# Nanobody mutations at the surface of ribulose-phosphate 3-epimerase

Target, ribulose-phosphate 3-epimerase from Coriobacteriales: MKIAPSLMNMGLLHVKDDIKQLDPYTDFYHVDIIDWHYVKNMCLSPQVIKEIRKVTDKPIEAHLYVDNLEEDLIDYCLQCGADIITMPSDIVGRSIHRFSKLIHVRKAKVGVFLNPSQPVSEIQQYSDVLDQLILLSVDPGFTGQDFVQGTFQKIANAKSYREKSSSDYMITVDGGCNQSNFKRLFDAGADALVLGRGLFDRNADLGTAISETYKEFTRLEAAS

Starting nanobody, numbered sequentially along its chain: QVQLVESGGGMVQPGGSLRLSCAASGFFFWFNGMAWVRRAPGKGPEWVSTISSGGRTTYYADSVKGRFTISRDNAKNTLYLQMNSLKPEDTALYYCARVPRPPLEEEGAILTYWGQGTQVTVSS

Backbone model:
């Protein structure tokens, strides 16, 4: 599985140092951009992408919790150095093909996310334009939630549908991923994990935390 | 299964140009840094150039700086090497490779993916 550290778990004063420790084993960085309308939280701005672009060459995902999403915000994230634009599946129903074209013309990757209550069937009519499908395993905008157990079947459903279609989207799980469920997430068919507390709380030394996580994922892949 | 297929080699005169291609499959190409490596006759492998996963950062061996340009098309899963002002010492078999992650301390495994390579011959 690929490792995507969440910037939401980094201290704002230590982001540069955290990235330096994580970067050797990071596959991409996950940046939550929240407008206070889609969910009642406000998090990182696209300008944070511009700043971390100065200290890493790894792919950066702009994960947009944005209710009134338009092309100008997408363009701004791309100008800041985002490599993946992930949009809410329940917002882009009238715009997914138009936004996907904009993003792909800019040589970036298109993602959507599903909330825990949303089935994989909701993406079937546009799955061929997707480079990433994110499955949220908790409701967005609130920390400390329990992992939604139905997520494992949703991963398996997303993998089965990808095989039946001309899609090659990466299956990513976001929320409550840690050592207690890494094996089940892998066995279900997750390709990547967004890691918050399950990485940042694993060890006081972030370099050790991510190297141990990478070792665990390598063992899962070798045993399969 | 991971596959890397190099092409675009051939014979050219000194000062000529070639463009090498590497078609990648069996992995999410876009999340990997990529490199060109060459093996001259009777020599070990020599690193030529590296490009970051997003294509933003490039590195070159001193012997090729200013003459070679690495690029990638992540939509086509293809790596490129534009070679200009070619010299006889550039004669080699050219390979593309994935940039390895640092080995784990207790495992030490080095995973290197080489294609069959493409021959570049520079002679008058």
């Amino acid at each position: 599985m690929k490792i995507a550290p969440s910037l939401m778990n980094m201290g704002l004063l230590h982001v540069k140092d955290d990235i330096k420790q994580l970067d050797p084993y990071t596959d991409f960085y996950h940046v939550d951009i929240i407008d206070w309308h889609y969910v009642k939280n406000m998090c990182l701005s696209p300008q944070v992408i511009k700043e971390i672009r100065k200290v890493t060459d790894k792919p950066i995902e702009a994960h947009l919790y944005v209710d009134n999403l338009e092309e100008d915000l997408i363009d701004y994230c791309l100008q800041c150095g985002a490599d993946i634009i992930t949009m809410p599946s329940d917002i882009v129903g009238r715009s997914i093909h138009r936004f996907s074209k904009l993003i792909h013309v800019r040589k970036a990757k298109v993602g959507v996310f599903l909330n825990p209550s949303q089935p994989v069937s909701e993406i079937q009519q546009y799955s061929d334009v997707l480079d990433q499908l994110i499955l949220l395993s908790v409701d967005p905008g609130f920390t400390g939630q329990d992992f939604v157990q139905g997520t494992f079947q949703k991963i398996a459903n997303a993998k089965s549908y990808r095989e039946k279609s001309s899609s090659d989207y990466m299956i990513t799980v976001d929320g409550g991923c840690n050592q207690s469920n890494f094996k089940r997430l892998f066995d279900a068919g997750a390709d990547a994990l967004v890691l918050g507390r399950g990485l940042f709380d694993r060890n006081a030394d972030l370099g050790t935390a991510i190297s141990e996580t990478y070792k665990e994922f390598t063992r899962l892949e070798a045993a399969s | 299964q991971v596959q890397l297929v190099e092409s675009g080699g051939g014979m050219v005169q000194p000062g000529g140009s070639l463009r090498l291609s590497c078609a990648a499959s069996g992995f999410f190409f876009w999340f990997n840094g990529m490199a060109w490596v060459r093996r001259a006759p009777g020599k070990g492998p020599e690193w030529v150039s590296t490009i970051s996963s997003g294509g933003r950062t490039t590195y070159y061996a001193d012997s090729v700086k200013g003459r070679f340009t690495i690029s990638r098309d992540n939509a086509k899963n293809t790596l490129y090497l534009q070679m200009n002002s070619l010299k006889p010492e550039d004669t080699a078999l050219y390979y593309c490779a994935r940039v390895p992650r640092p080995p784990l301390e207790e495992e030490g495994a080095i995973l290197t993916y080489w294609g069959q390579g493409t021959q570049v011959t520079v002679s008058s």

All structures here were computer models, and their binding was predicted rather than measured.

## CDR1 and CDR3

Following F28S, P102S and L104P, the nanobody was predicted to bind far more weakly. In the starting design, the first baseline, binder F28 in CDR1 lay against target K2, M170 and D191, and binder L104 in CDR3 against target Y214 and K215. The variant could not be placed reliably, leaving the cause unclear.

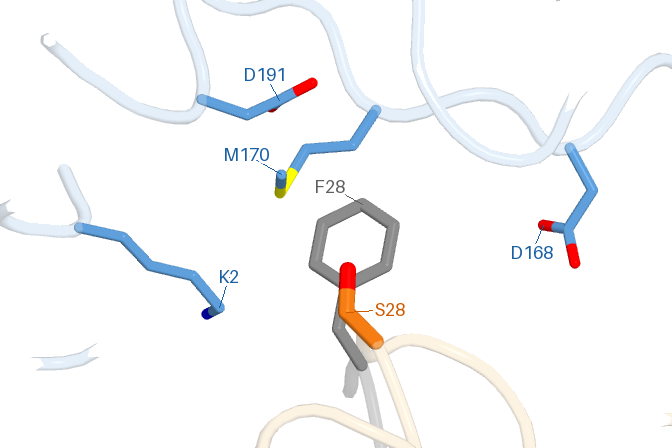
F28S near target K2, M170 and D191, with the old side chain gray, the new one orange and target residues blue. In every panel, a dashed line is a polar contact in that particular model; the text counts only contacts that most of the models share.

What P102S alone did to predicted binding was leave it about the same. The proline had grazed target P24 and Y25, whereas serine rested on target Y25 and Y214 and hydrogen-bonded to the latter. Added flexibility may have offset those gains. The baseline kept proline.

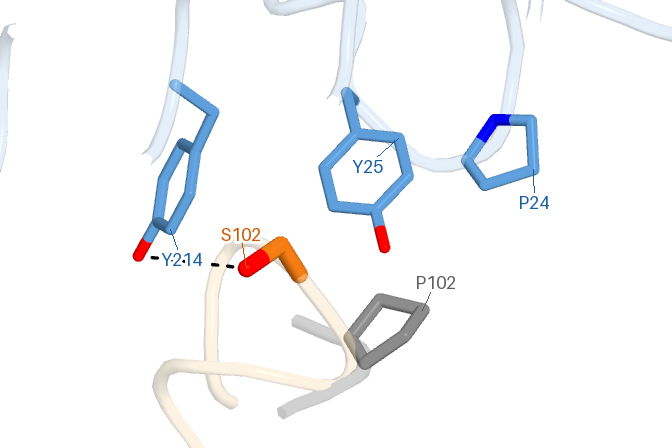
P102S beside target P24, Y25 and Y214.

## CDR2 and the neighbouring loops

Next came G54T, and predicted affinity improved. Glycine in CDR2 had scarcely reached target D57. Threonine hydrogen-bonded to both its backbone and side chain and packed against target P59. With a hydroxyl and a methyl group, threonine probably suited this partly polar, partly nonpolar loop. G54T entered the baseline.

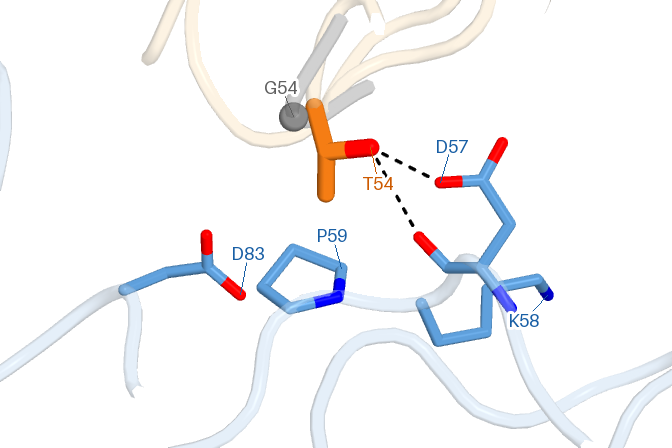
G54T beside target D57, K58, P59 and D83.

For F31R, N32Q and E106Y, the model expected binding to fall sharply. Binder F31 had nestled against target K2, D27, F28 and M170, while the other two positions made little or no contact. No dependable pose emerged. Arginine near the target's positive K2 was a plausible problem, though never tested alone.

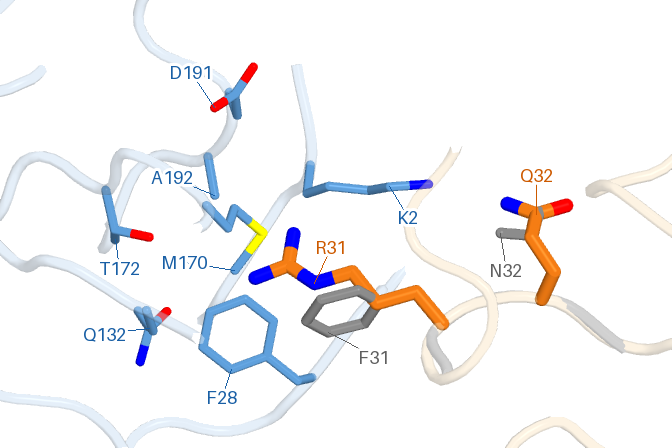
F31R and N32Q laid onto the baseline pose, near target K2, F28 and M170.

In the computational screen, F28S, S52V and P102T were predicted to weaken binding. Binder position 28 exchanged packing on target Y169, M170 and D191 for a hydrogen bond to target K2. Binder V52 and T102 touched target D57 and Y214, respectively, without their predecessors' hydrogen bonds. The pose also shifted, so the loss could not be pinned on one mutation.

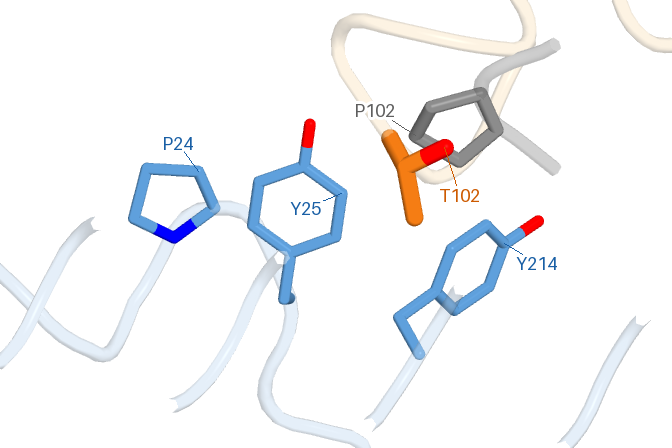
P102T beside target P24, Y25 and Y214.

The T54A mutant had diminished predicted binding. Alanine only brushed target D57 and D83, giving up threonine's hydrogen bonds and its packing on target P59. Binder S52 also lost its bond to target D57. Like glycine, alanine apparently offered this loop too little, and threonine stayed.

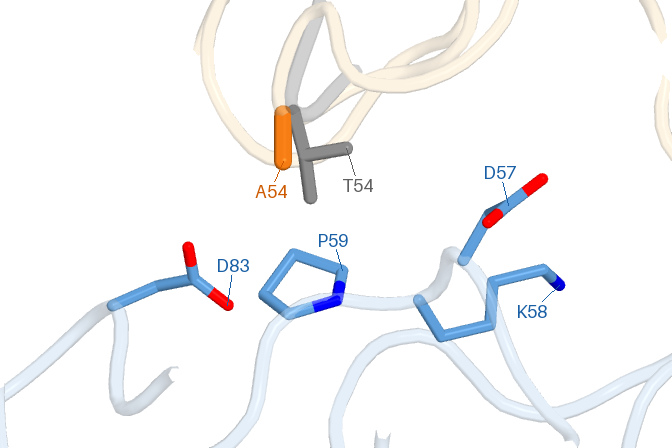
T54A beside target D57, P59 and D83.

## The CDR1 aromatics and the CDR3 arginine

Following F28L, R101W and L104Q, modelled binding was far weaker. Binder R101 had formed a salt bridge with target D27 and leaned on target Y214, but uncharged tryptophan lay against target K58 instead. Binder L28 only skimmed the surface, and Q104 lost leucine's hold on target Y214, K215 and T218. Losses in both loops probably added up.

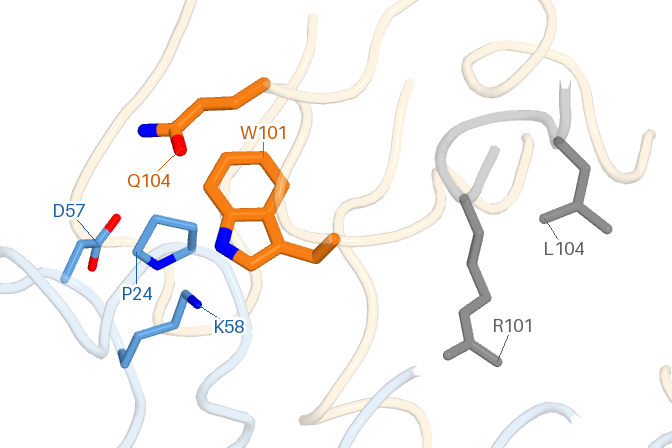
R101W and L104Q with target P24, D57 and K58, the old binder laid onto the new pose.

The predicted effect of W30F, N32Y and T112D was to strengthen binding. Binder F30 kept tryptophan's contacts with target I84 and K109, trading target M170 for P59 and D83. Binder Y32 packed against and hydrogen-bonded to target K2, which asparagine had hardly reached. Binder position 112 made no lasting contact either way, suggesting, without proving, that the gain came from CDR1. All three mutations joined the baseline.

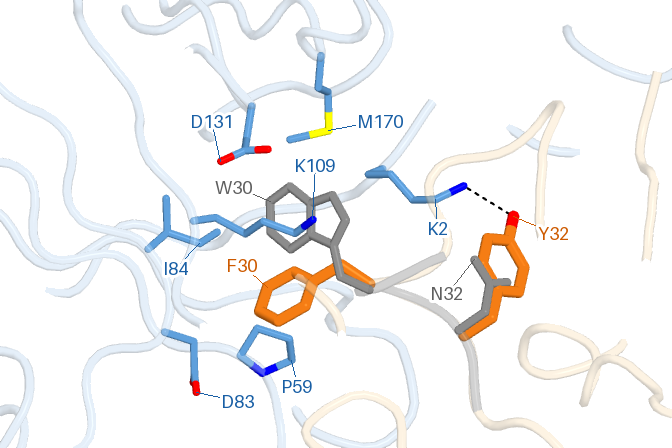
W30F and N32Y among target K2, P59, D83, I84 and K109.

## Around target D57 and Y214

With T54K, P102F and P103Y, predicted affinity worsened greatly. Lysine replaced the threonine fitted against target D57 and P59, and aromatic rings replaced two prolines that lightly touched the target. Lysine might seem a natural partner for aspartate, but no credible pose emerged to support that pairing.

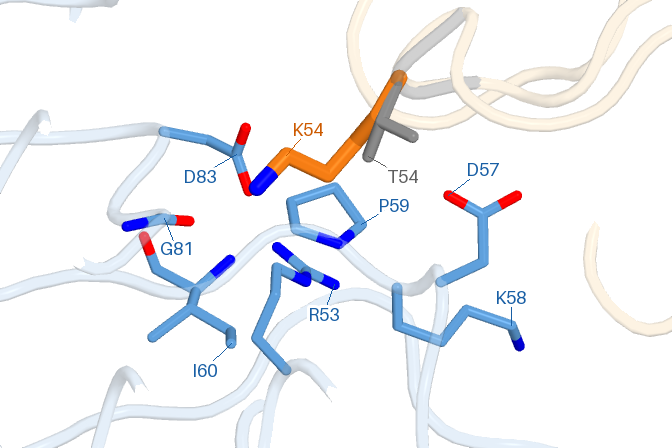
T54K laid onto the baseline pose, near target R53, D57 and P59.

For R101G, P102L and P103L, binding was expected to drop steeply. Glycine removed the side chain that paired with target D27 and hydrogen-bonded to the backbone of target M1. Losing both prolines may also have loosened CDR3, although the variant's placement was too uncertain to tell.

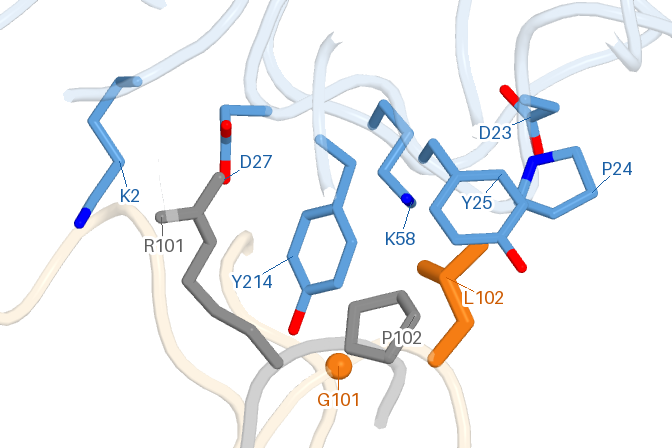
R101G and P102L laid onto the baseline pose, near target Y25, D27 and Y214.

The screen predicted that T54R, T57Y and P102W would greatly weaken binding. Binder T54 and T57 had both hydrogen-bonded to target D57, while binder P102 sat lightly by target P24, Y25 and Y214. All three replacements were much larger, so crowding was possible, but there was no trustworthy pose to confirm it.

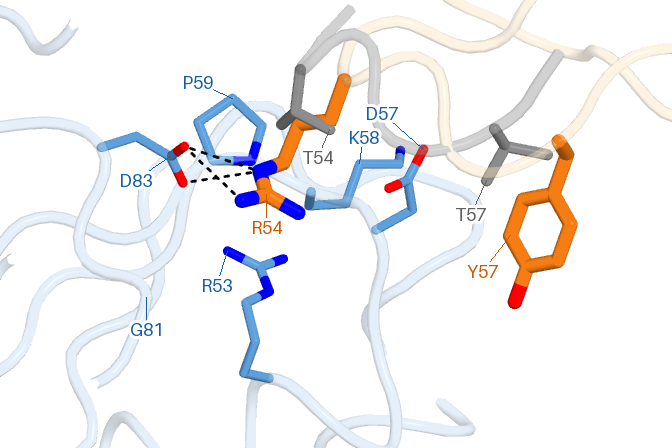
T54R and T57Y near target R53, D57, P59 and D83.

The mutant carrying F31Y, S53D and P103E had greatly diminished predicted binding. Binder F31 had packed among target K2, F28, I84 and M170, where an added hydroxyl might be costly to bury. The two acids replaced residues with only glancing contacts. Without a reliable pose, the cause stayed open.

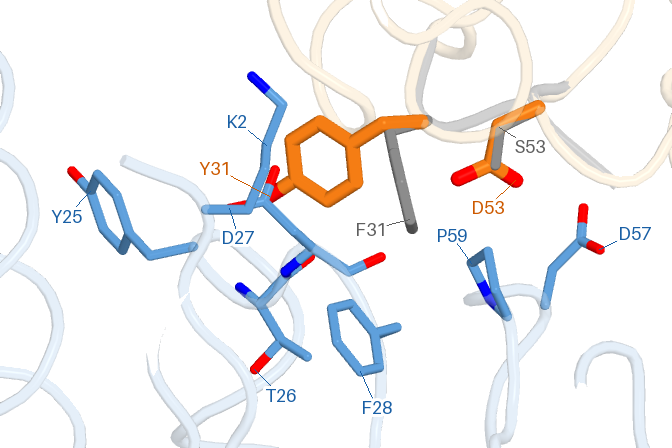
F31Y and S53D laid onto the baseline pose, near target K2, F28, D57 and P59.

## Around target Y25 and M170

Following L104P, the nanobody was predicted to bind about as strongly as before. In this baseline, binder L104 had no stable target contact, so there was probably little to lose. Proline met target Y25, and binder D73 gained a salt bridge to target K107, without a net benefit. Leucine was retained.

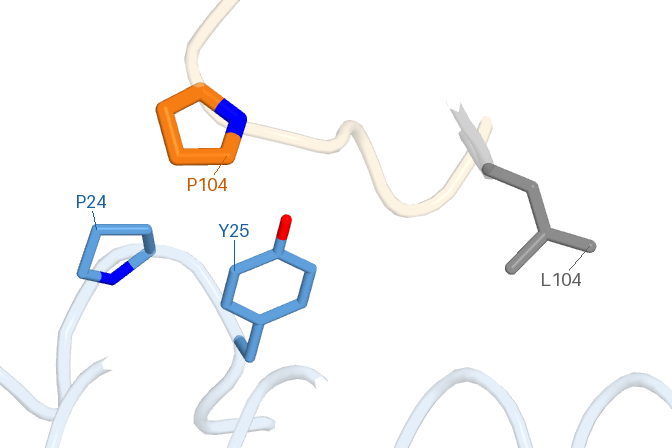
L104P beside target P24 and Y25, the old binder laid onto the new pose.

What F28S, P103F and L104P did to computed binding was leave it roughly as it was. Binder S28 traded packing on target M170 and D191 for a hydrogen bond to the backbone of target D131. Binder F103 grazed target P24, and P104 again met target Y25. Elsewhere, contacts were both gained and lost, perhaps cancelling out. The baseline stood.

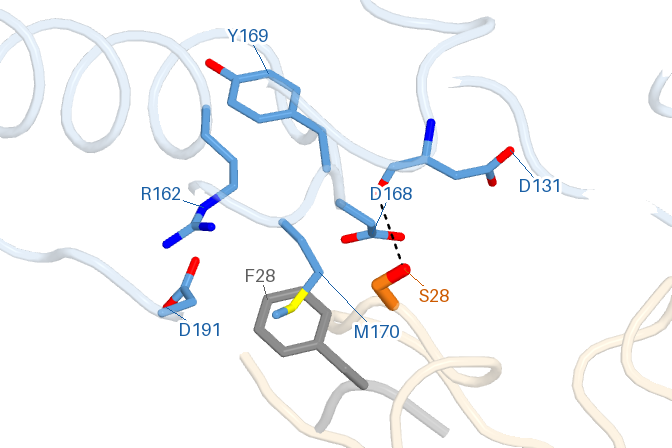
F28S near target D131, M170 and D191.

Then came F28S, S52I and T57S, and predicted affinity improved. Binder S28 still touched target M170. At target D57, binder I52 replaced a hydrogen bond with packing, S57 preserved its bond, and T54 lost its bond to the side chain. Binder F31 gained a backbone hydrogen bond to target K2 as Y32 lost its own. The previous variant shared several of these shifts without improving, which hinted at a CDR2 contribution, though no mutation was isolated. All three were carried forward.

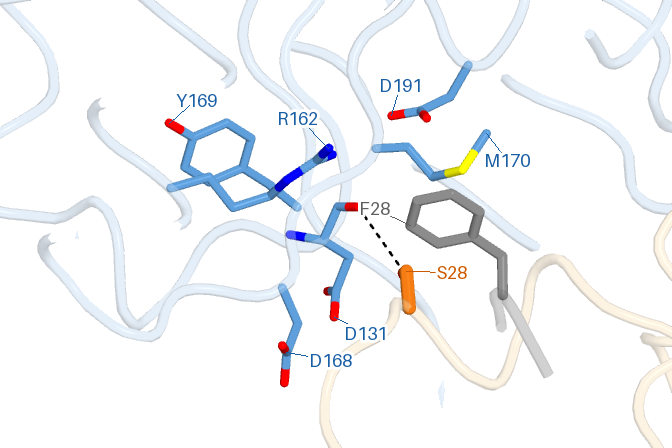
F28S with target D131, D168, M170 and D191.

For F27R, P102F and L104F, the model expected a large fall in binding. Binder R27 made new contacts, including a salt bridge to target D131. However, binder F102 lost proline's backbone hydrogen bond to target Y214, F104 lost leucine's packing on target Y25 and Y214, and F31 came away from target K2, F28 and Q132. The new polar contacts apparently could not repay those losses.

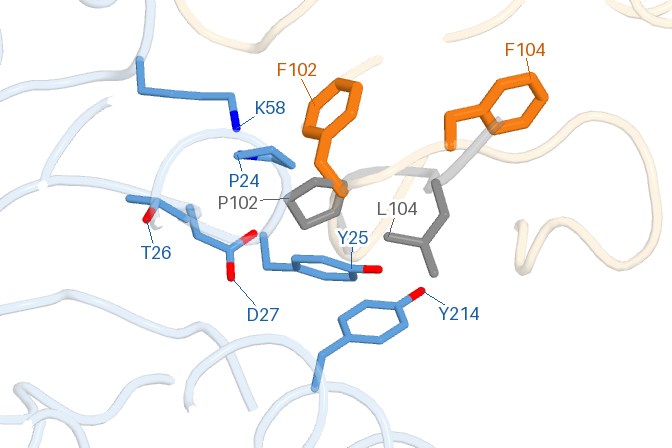
P102F and L104F near target P24, Y25, D27 and Y214.

## The whole interface

The best design carried F28S, W30F, N32Y, S52I, G54T, T57S and T112D. It was predicted to bind far better than the start, with moderate confidence in its modelled interface.

Final sequence: QVQLVESGGGMVQPGGSLRLSCAASGFSFFFYGMAWVRRAPGKGPEWVSTIISTGRSTYYADSVKGRFTISRDNAKNTLYLQMNSLKPEDTALYYCARVPRPPLEEEGAILDYWGQGTQVTVSS

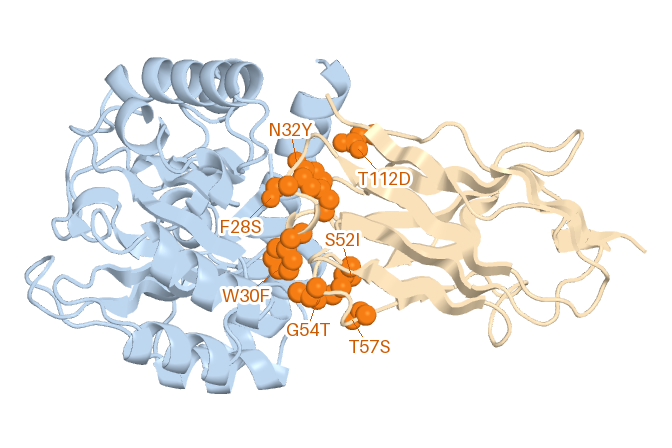
The final complex, with the target pale blue, the binder pale orange and side chains that differ from the start as orange spheres.

The predictions favored aromatic side chains in CDR1: binder F30 against target P59, I84 and K109, F31 against target K2, F28 and M170, and Y32 along target K2. Binder position 28 did not need a ring.

In CDR2, they favored threonine over glycine or alanine at position 54, where it bonded to the backbone of target D57 and packed on target P59. Isoleucine at binder position 52 and a small hydroxyl side chain at 57 accompanied it. In CDR3, they favored keeping binder R101 and P102 by target D27 and Y214, although serine was tolerated at 102 and proline at 104.

They disfavored replacing binder F31 or R101, long positive side chains at 54, and bulky ones at 102, though each of these warnings came only from combined mutations.